User: The target is SR1 protein: MLTIKCADCKTKIMKYKKIGRGKVLRCYRDRITRLYDYKVEGDELKCGNCGNVIGDIEKKQVDMNQHSFTYSGHKEKK
The starting nanobody is: QVQLQESGGGLEQAGDSLRLSCAASGLTSRYAESGWFRQAPGKEREFVAYIDWSGGSTYYTNSVKGRFTISRDNAKNTVYLQMNSLKPEDTAVYYCARGLLINGTLSPSYNSYWGQGTQVTVSS

Structure prediction before any mutation:
């Protein structure tokens, strides 16, 4: 389970169940287990505190902006 | 920016029907999900109804199942709450919300876009 935070202001955005090792390129919507401070404007997921664009919202996933977030916690094995 | 405006609230008798509307304007997401919440005096805001971006999945709190129906018109960026068989316990300020949801449910603690609310009062 990962905690994803805004890289600019450190605000908590979500908890995410990352399966497998590697970069967090996408957050699949059905693996997002908790949401905190966020905004949705157009198809952009933004930090709710500062408006930094965290990623682009698609039908089944959020395509993550690799410069916009940090994360901590453990990635899951399948 | 997204702005949400609720309308359609009012004073009703128990057993009557009322339809709430929530019009969205600005940079609305094609894939954002919507819901209705309500807050009675002295109580915390509670979830009422949810609809996904496609209209294919809906959820209702148990106290309104079978009486309330959520729907959406994507061409008008508008979400509706049809409220039938109203009860005095439905008295509250009703808020619509848009955001990204987990498991098809909006959380009242999320920083989604919220409207200013519309009062529904049901007398016995």
């Amino acid at each position: 389970m990962l905690t994803i935070k805004c890289a600019d202001c450190k605000t908590k955005i979500m908890k995410y169940k990352k399966i497998g090792r590697g970069k967090v390129l996408r957050c699949y919507r059905d693996r997002i287990t908790r949401l905190y401070d966020y905004k949705v404007e157009g198809d952009e997921l933004k930090c709710g505190n500062c408006g930094n664009v965290i990623g682009d919202i698609e039908k089944k996933q959020v395509d993550m902006n690799q410069h916009s977030f940090t994360y901590s916690g453990h990635k899951e094995k399948k | 920016q997204v702005q949400l405006q609720e309308s359609g609230g009012g004073l009703e008798q128990a057993g009557d029907s009322l339809r709430l509307s929530c019009a969205a304007s600005g940079l609305t997401s094609r894939y954002a999900e919507s819901g209705w919440f309500r807050q009675a005096p002295g109580k915390e805001r509670e979830f009422v109804a949810y609809i996904d971006w496609s209209g294919g999945s809906t959820y209702y709190t148990n106290s309104v199942k079978g009486r309330f129906t959520i729907s959406r018109d994507n061409a008008k960026n508008t979400v509706y709450l049809q409220m039938n068989s109203l009860k005095p316990e439905d008295t509250a300020v009703y808020y619509c919300a848009r955001g990204l949801l987990i498991n098809g449910t909006l959380s009242p603690s999320y920083n989604s876009y919220w409207g200013q609310g519309t009062q529904v009062t049901v007398s016995s």
How does it sit?

Reply: It finds no convincing placement. All structures and binding outcomes here are computed, with no measurements behind them. Numbering is sequential along each chain, and mutations are always the binder's.

User: The first trial is E33D/S34M in CDR1 with Y110T in CDR3, none replacing a residue with reliable contacts. Is it neutral for binding?

Reply: No, it is predicted to be highly beneficial, and becomes the current lead. Asp33 forms a salt bridge with target Arg29, while Thr110 rests against target Asp37 and hydrogen-bonds to the backbone of target Tyr38. Met34 has no stable partner. Charge pairing and a smaller side chain beside the strand plausibly help, but no mutation is isolated.

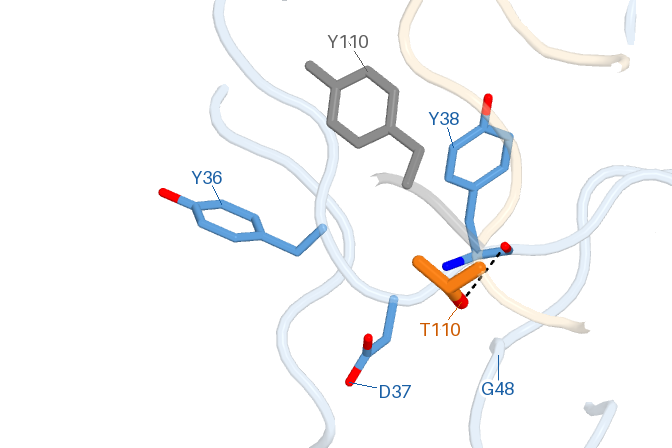
Y110T, old binder overlaid on the new pose, with the old side chain gray, the new orange, and target Tyr36, Asp37 and Tyr38 blue. These views use one predicted model apiece and draw its polar contacts as dashes; the text follows the consensus of the predictions, so the two can differ.

User: Binder Gly99 grazes target Tyr38. Which way does G99D push binding?

Reply: Sharply downward, in the prediction. No reliable pose remains, perhaps because there is little room for a charged side chain.

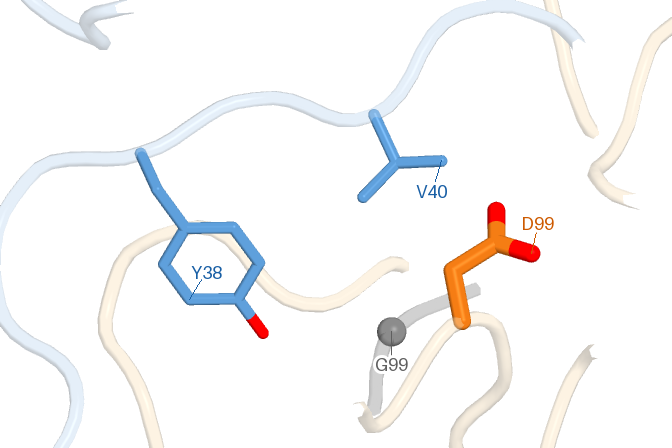
G99D beside target Tyr38 and Val40.

User: Binder Leu100 nestles against target Leu35 and Ile57, and Ser109 against target Tyr38 and Lys39. Describe L100D/S109A.

Reply: Decline, predicted to be steep. The binder loses its defined placement. Charge in a hydrophobic patch is a likely cause, though Ala109 may contribute.

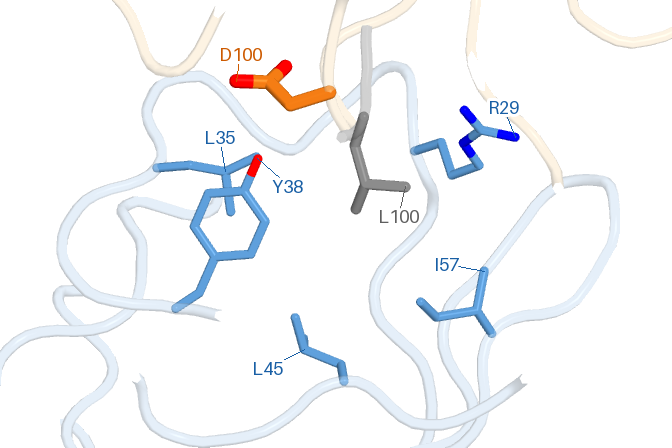
L100D among target Leu35, Tyr38, Leu45 and Ile57.

User: Binder Arg98 leans on target Val40, Gly99 skims target Tyr38, and Asn103 brushes target Ile32 and Thr33. How would you categorise R98H/G99V/N103S?

Reply: Strongly affinity-reducing, as modelled. The binder moves: His98 only grazes target Tyr38 and Val40, Val99's backbone bonds to target Arg29, and Ser103 brushes target Asp30. Crowding at the base of CDR3 may be responsible.

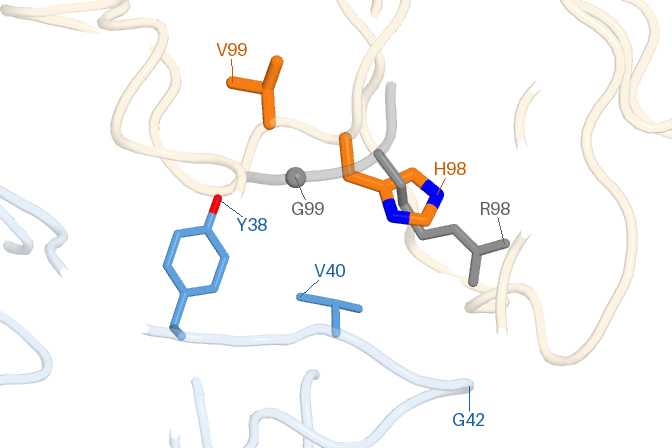
R98H/G99V near target Tyr38, Val40 and Gly42.

User: Binder Ile102 contacts target Ile32, Thr33 and Leu35. Does I102V bind worse than the current lead?

Reply: No, it is predicted to bind better, and is carried forward. Val102 keeps those partners and adds target Arg34, while binder Asn103 settles against target Thr33. Losing one carbon may let the loop lie closer.

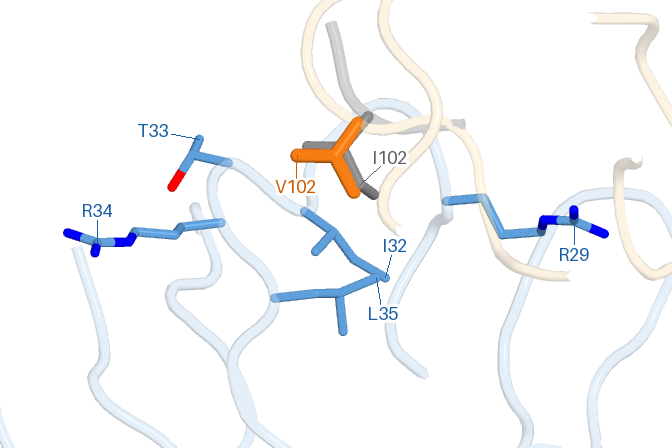
I102V against target Ile32, Thr33, Arg34 and Leu35.

User: Binder Ser54, in CDR2, has no lasting target contact. Is S54D neutral?

Reply: No, it is predicted to be detrimental. Asp54 has no partner either, and binder Ser29 gains a hydrogen bond to target Asp43, so the contacts leave this unexplained.

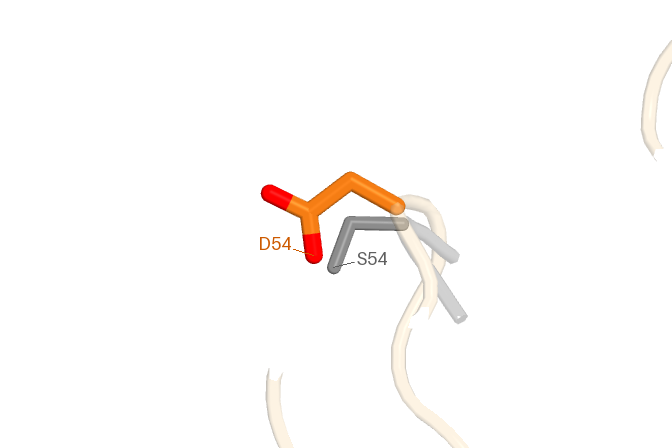
S54D, with no target residue near enough to draw.

User: Binder Ser109 lies along target Tyr38, Lys39 and Val40, with a backbone hydrogen bond to Tyr38. Where does S109R send binding?

Reply: Downward, as computed. Arg109 merely skims target Tyr36 through Tyr38, and binder Arg98 loses its bond to target Val40. Arginine is probably too bulky here.

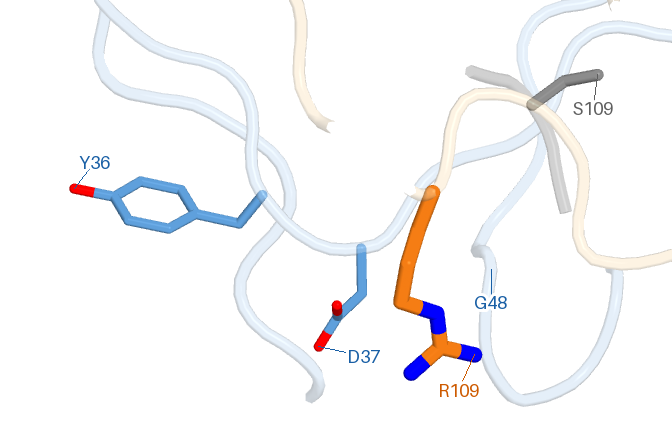
S109R near target Tyr36, Asp37 and Gly48, old binder overlaid on the new pose.

User: Binder Arg30 and Asp33 form salt bridges with target Asp43 and Arg29 respectively, and Trp53 touches and hydrogen-bonds to target Lys59. A verdict on R30S/D33Q/W53Y?

Reply: Decline, and a large predicted one. No dependable pose survives, plausibly because two charge pairs vanish together, though replacing the tryptophan may also matter.

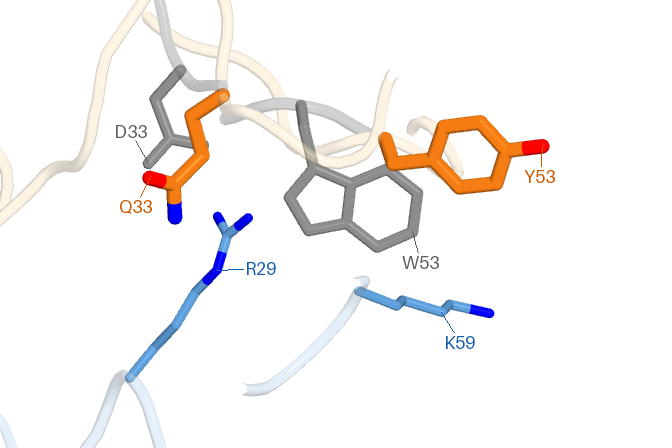
D33Q/W53Y with target Arg29 and Lys59.

User: Binder Asn103 hydrogen-bonds to target Thr33's backbone, and Pro108 grazes target Tyr38. Does N103D/P108N enhance affinity, reduce it or neither?

Reply: It greatly reduces predicted affinity. Neither new residue holds a contact. Aspartate lacks asparagine's hydrogen-bond donor, and removing proline may loosen the loop.

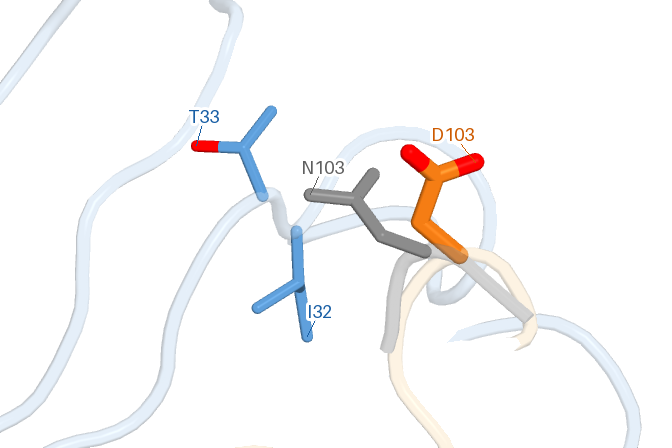
N103D beside target Ile32 and Thr33.

User: Binder Ser29 and Asn111 hydrogen-bond to the target backbone at Gly42 and Val40 respectively, while Pro108 brushes target Tyr38. Is S29N/P108V/N111I worse than the current lead?

Reply: Yes, predicted binding is far worse, with no settled placement. Isoleucine cannot supply Asn111's side-chain hydrogen bond, one possible cause among three changes.

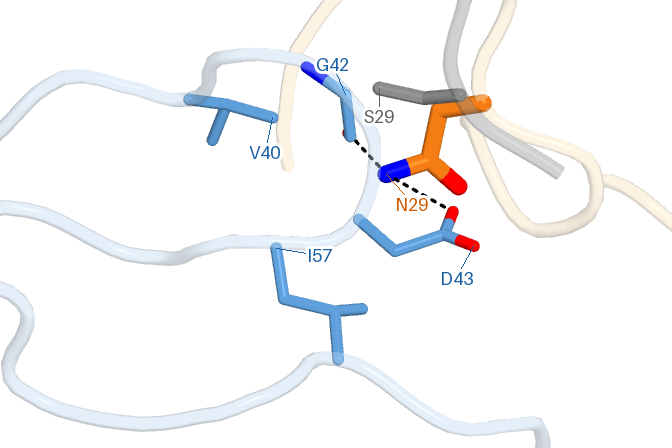
S29N near target Val40, Gly42 and Asp43.

User: S29D/V102L/P108K replaces that same serine and proline, plus Val102, which lies along target Ile32 through Leu35. Is it neutral?

Reply: No, it is modelled as very detrimental. The binder shifts, Asp29 touches target Gly42 without the hydrogen bond, Leu102 misses target Thr33, and Lys108 finds no partner. A lost donor and an altered CDR3 fit could both contribute.

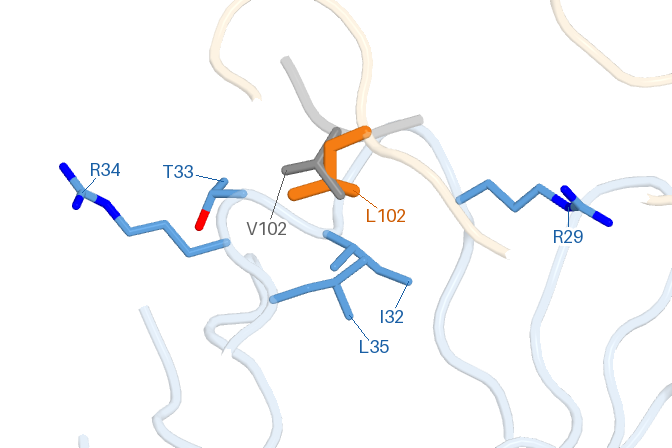
V102L against target Ile32, Thr33, Arg34 and Leu35.

User: Binder Leu27 covers target Glu41 and Gly42 and, like Ser29, bonds to that glycine's backbone. In which direction does L27Q/S29H push binding?

Reply: Far downward, by prediction. Gln27 hydrogen-bonds to target Gly42, but His29 only brushes target Asp43. This target loop seems to suit a small hydroxyl at binder position 29, though Gln27 may share the blame.

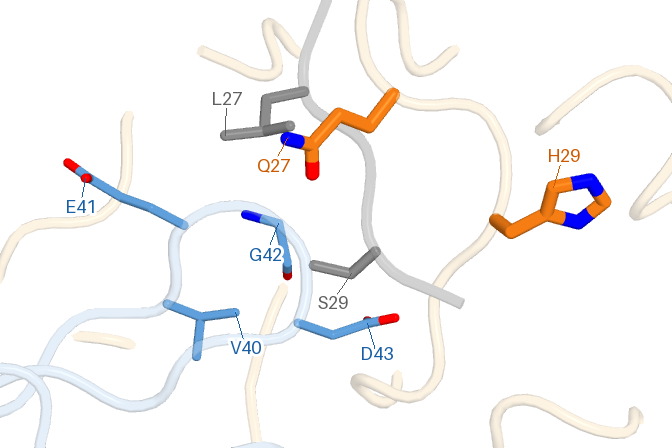
L27Q/S29H along target Glu41, Gly42 and Asp43.

User: Binder Arg98 and Thr110 bond to the target backbone at Val40 and Tyr38 respectively, and Pro108 skims that tyrosine. Sum up R98T/P108S/T110I.

Reply: A large predicted decline. Thr98 preserves the Val40 contacts, Ser108 has none, and Ile110 only grazes target Tyr36 and Tyr38. Binder Ser107 and Ser109 also lose their bonds to Tyr38, suggesting that Thr110's hydroxyl supports a wider network.

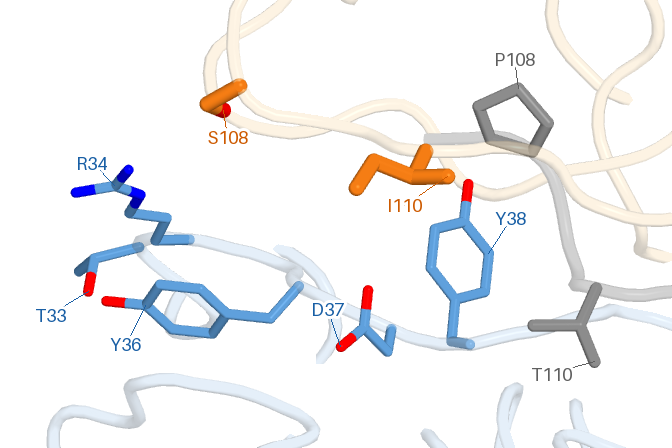
P108S/T110I near target Tyr36, Asp37 and Tyr38, old binder overlaid on the new pose.

User: Binder Arg30 holds target Asp43 through packing, a salt bridge and a backbone hydrogen bond. Categorise R30G.

Reply: Strongly affinity-reducing, as computed. Gly30 hardly reaches Asp43, and binder Ser29 loses its bond to target Gly42. This lone mutation suggests that the arginine anchors CDR1 to the acidic loop.

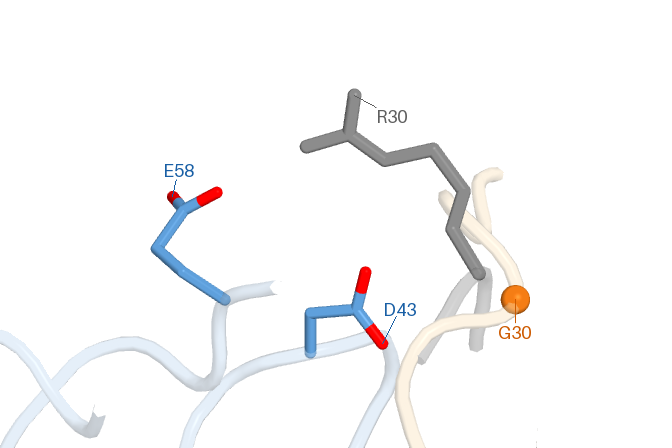
R30G with target Asp43 and Glu58.

User: L27I replaces the leucine lying on target Glu41 and Gly42. Does it bind worse?

Reply: No, predicted binding is comparable, and the current lead stays. Ile27 still touches Gly42 but loses the backbone bond and the Glu41 contact, so those appear dispensable.

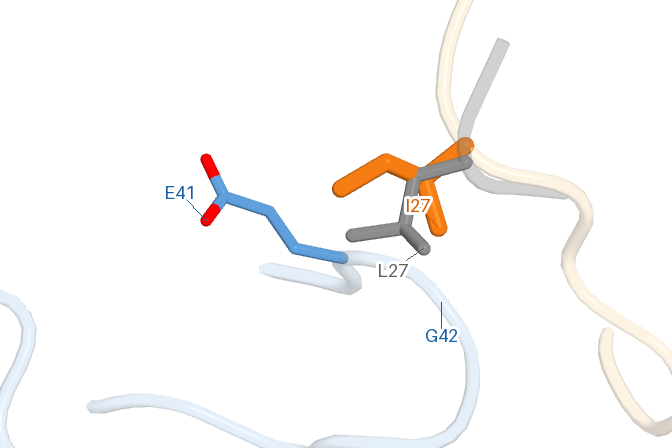
L27I beside target Glu41 and Gly42.

User: Binder Ala32 scarcely reaches target Val40, and Thr105 has no stable contact. Is A32I/T105R neutral?

Reply: No, it is predicted to be beneficial, and both mutations join the current lead. Binder Ile32 presses against target Val40, Arg105 remains unpartnered, and binder Arg30 adds a salt bridge to target Glu58. Fuller hydrophobic packing is a plausible reason, although Arg105's charge could help at a distance.

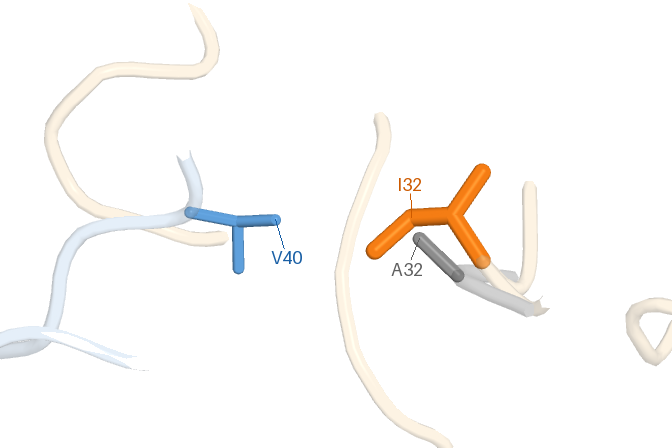
A32I beside target Val40.

User: Binder Leu27 meets target Glu41 and Gly42, Tyr31 spans target Ile57 through Lys59, and Arg98 holds target Val40. Which way does L27W/Y31N/R98Y move binding?

Reply: Downward, in the prediction. Asn31 keeps the tyrosine's partners and adds a bond to target Ile57's backbone, but Trp27 only brushes target Gly42, and Tyr98 target Val40. Binder Arg30 loses its bridge to target Glu58. The two new aromatics may fit poorly.

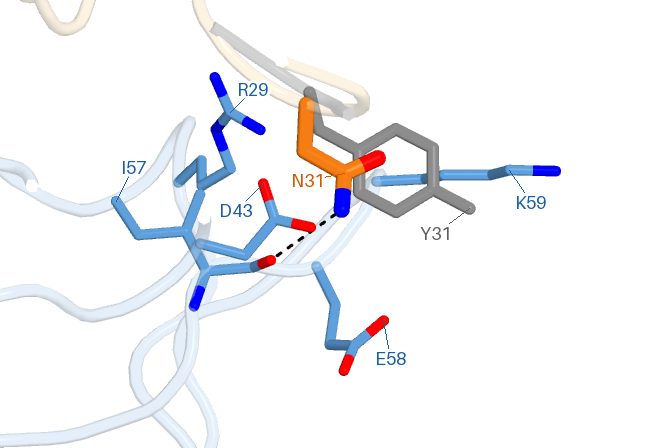
Y31N among target Arg29, Ile57, Glu58 and Lys59.

User: Which design comes out best?

Reply: The one carrying A32I/E33D/S34M/I102V/T105R/Y110T, which has a well-defined modelled interface and is predicted to bind far better than the start: QVQLQESGGGLEQAGDSLRLSCAASGLTSRYIDMGWFRQAPGKEREFVAYIDWSGGSTYYTNSVKGRFTISRDNAKNTVYLQMNSLKPEDTAVYYCARGLLVNGRLSPSTNSYWGQGTQVTVSS

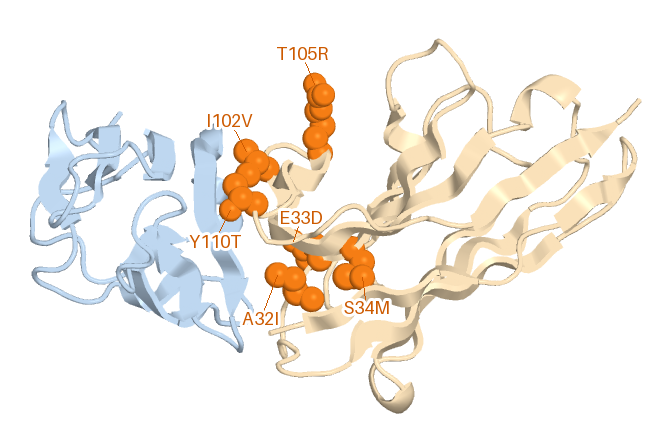
The final complex, target pale blue and binder pale orange, with side chains changed from the start as orange spheres.

User: What does this target want from a binder?

Reply: The predictions favor complementary charges in CDR1: Arg30 facing target Asp43 and Glu58, and Asp33 facing target Arg29. They favor fitted aliphatic side chains, with binder Ile32 on target Val40, Leu100 on target Leu35, Tyr38 and Ile57, and valine over isoleucine at 102. Binder Tyr31 and Trp53 cover the region around target Lys59.

Compact polar residues at binder positions 29, 109, 110 and 111 follow the target from Tyr38 to Gly42, joined by Arg98, largely through hydrogen bonds involving backbone. Position 27 accepts leucine or isoleucine.

The predictions disfavor aspartate at binder positions 54 and 99, arginine at 109, and removing Arg30. Charge at 100, lost donors at 29, 110 or 111, and replacing Arg98 or Pro108 also look risky, though that evidence comes only from combined mutations.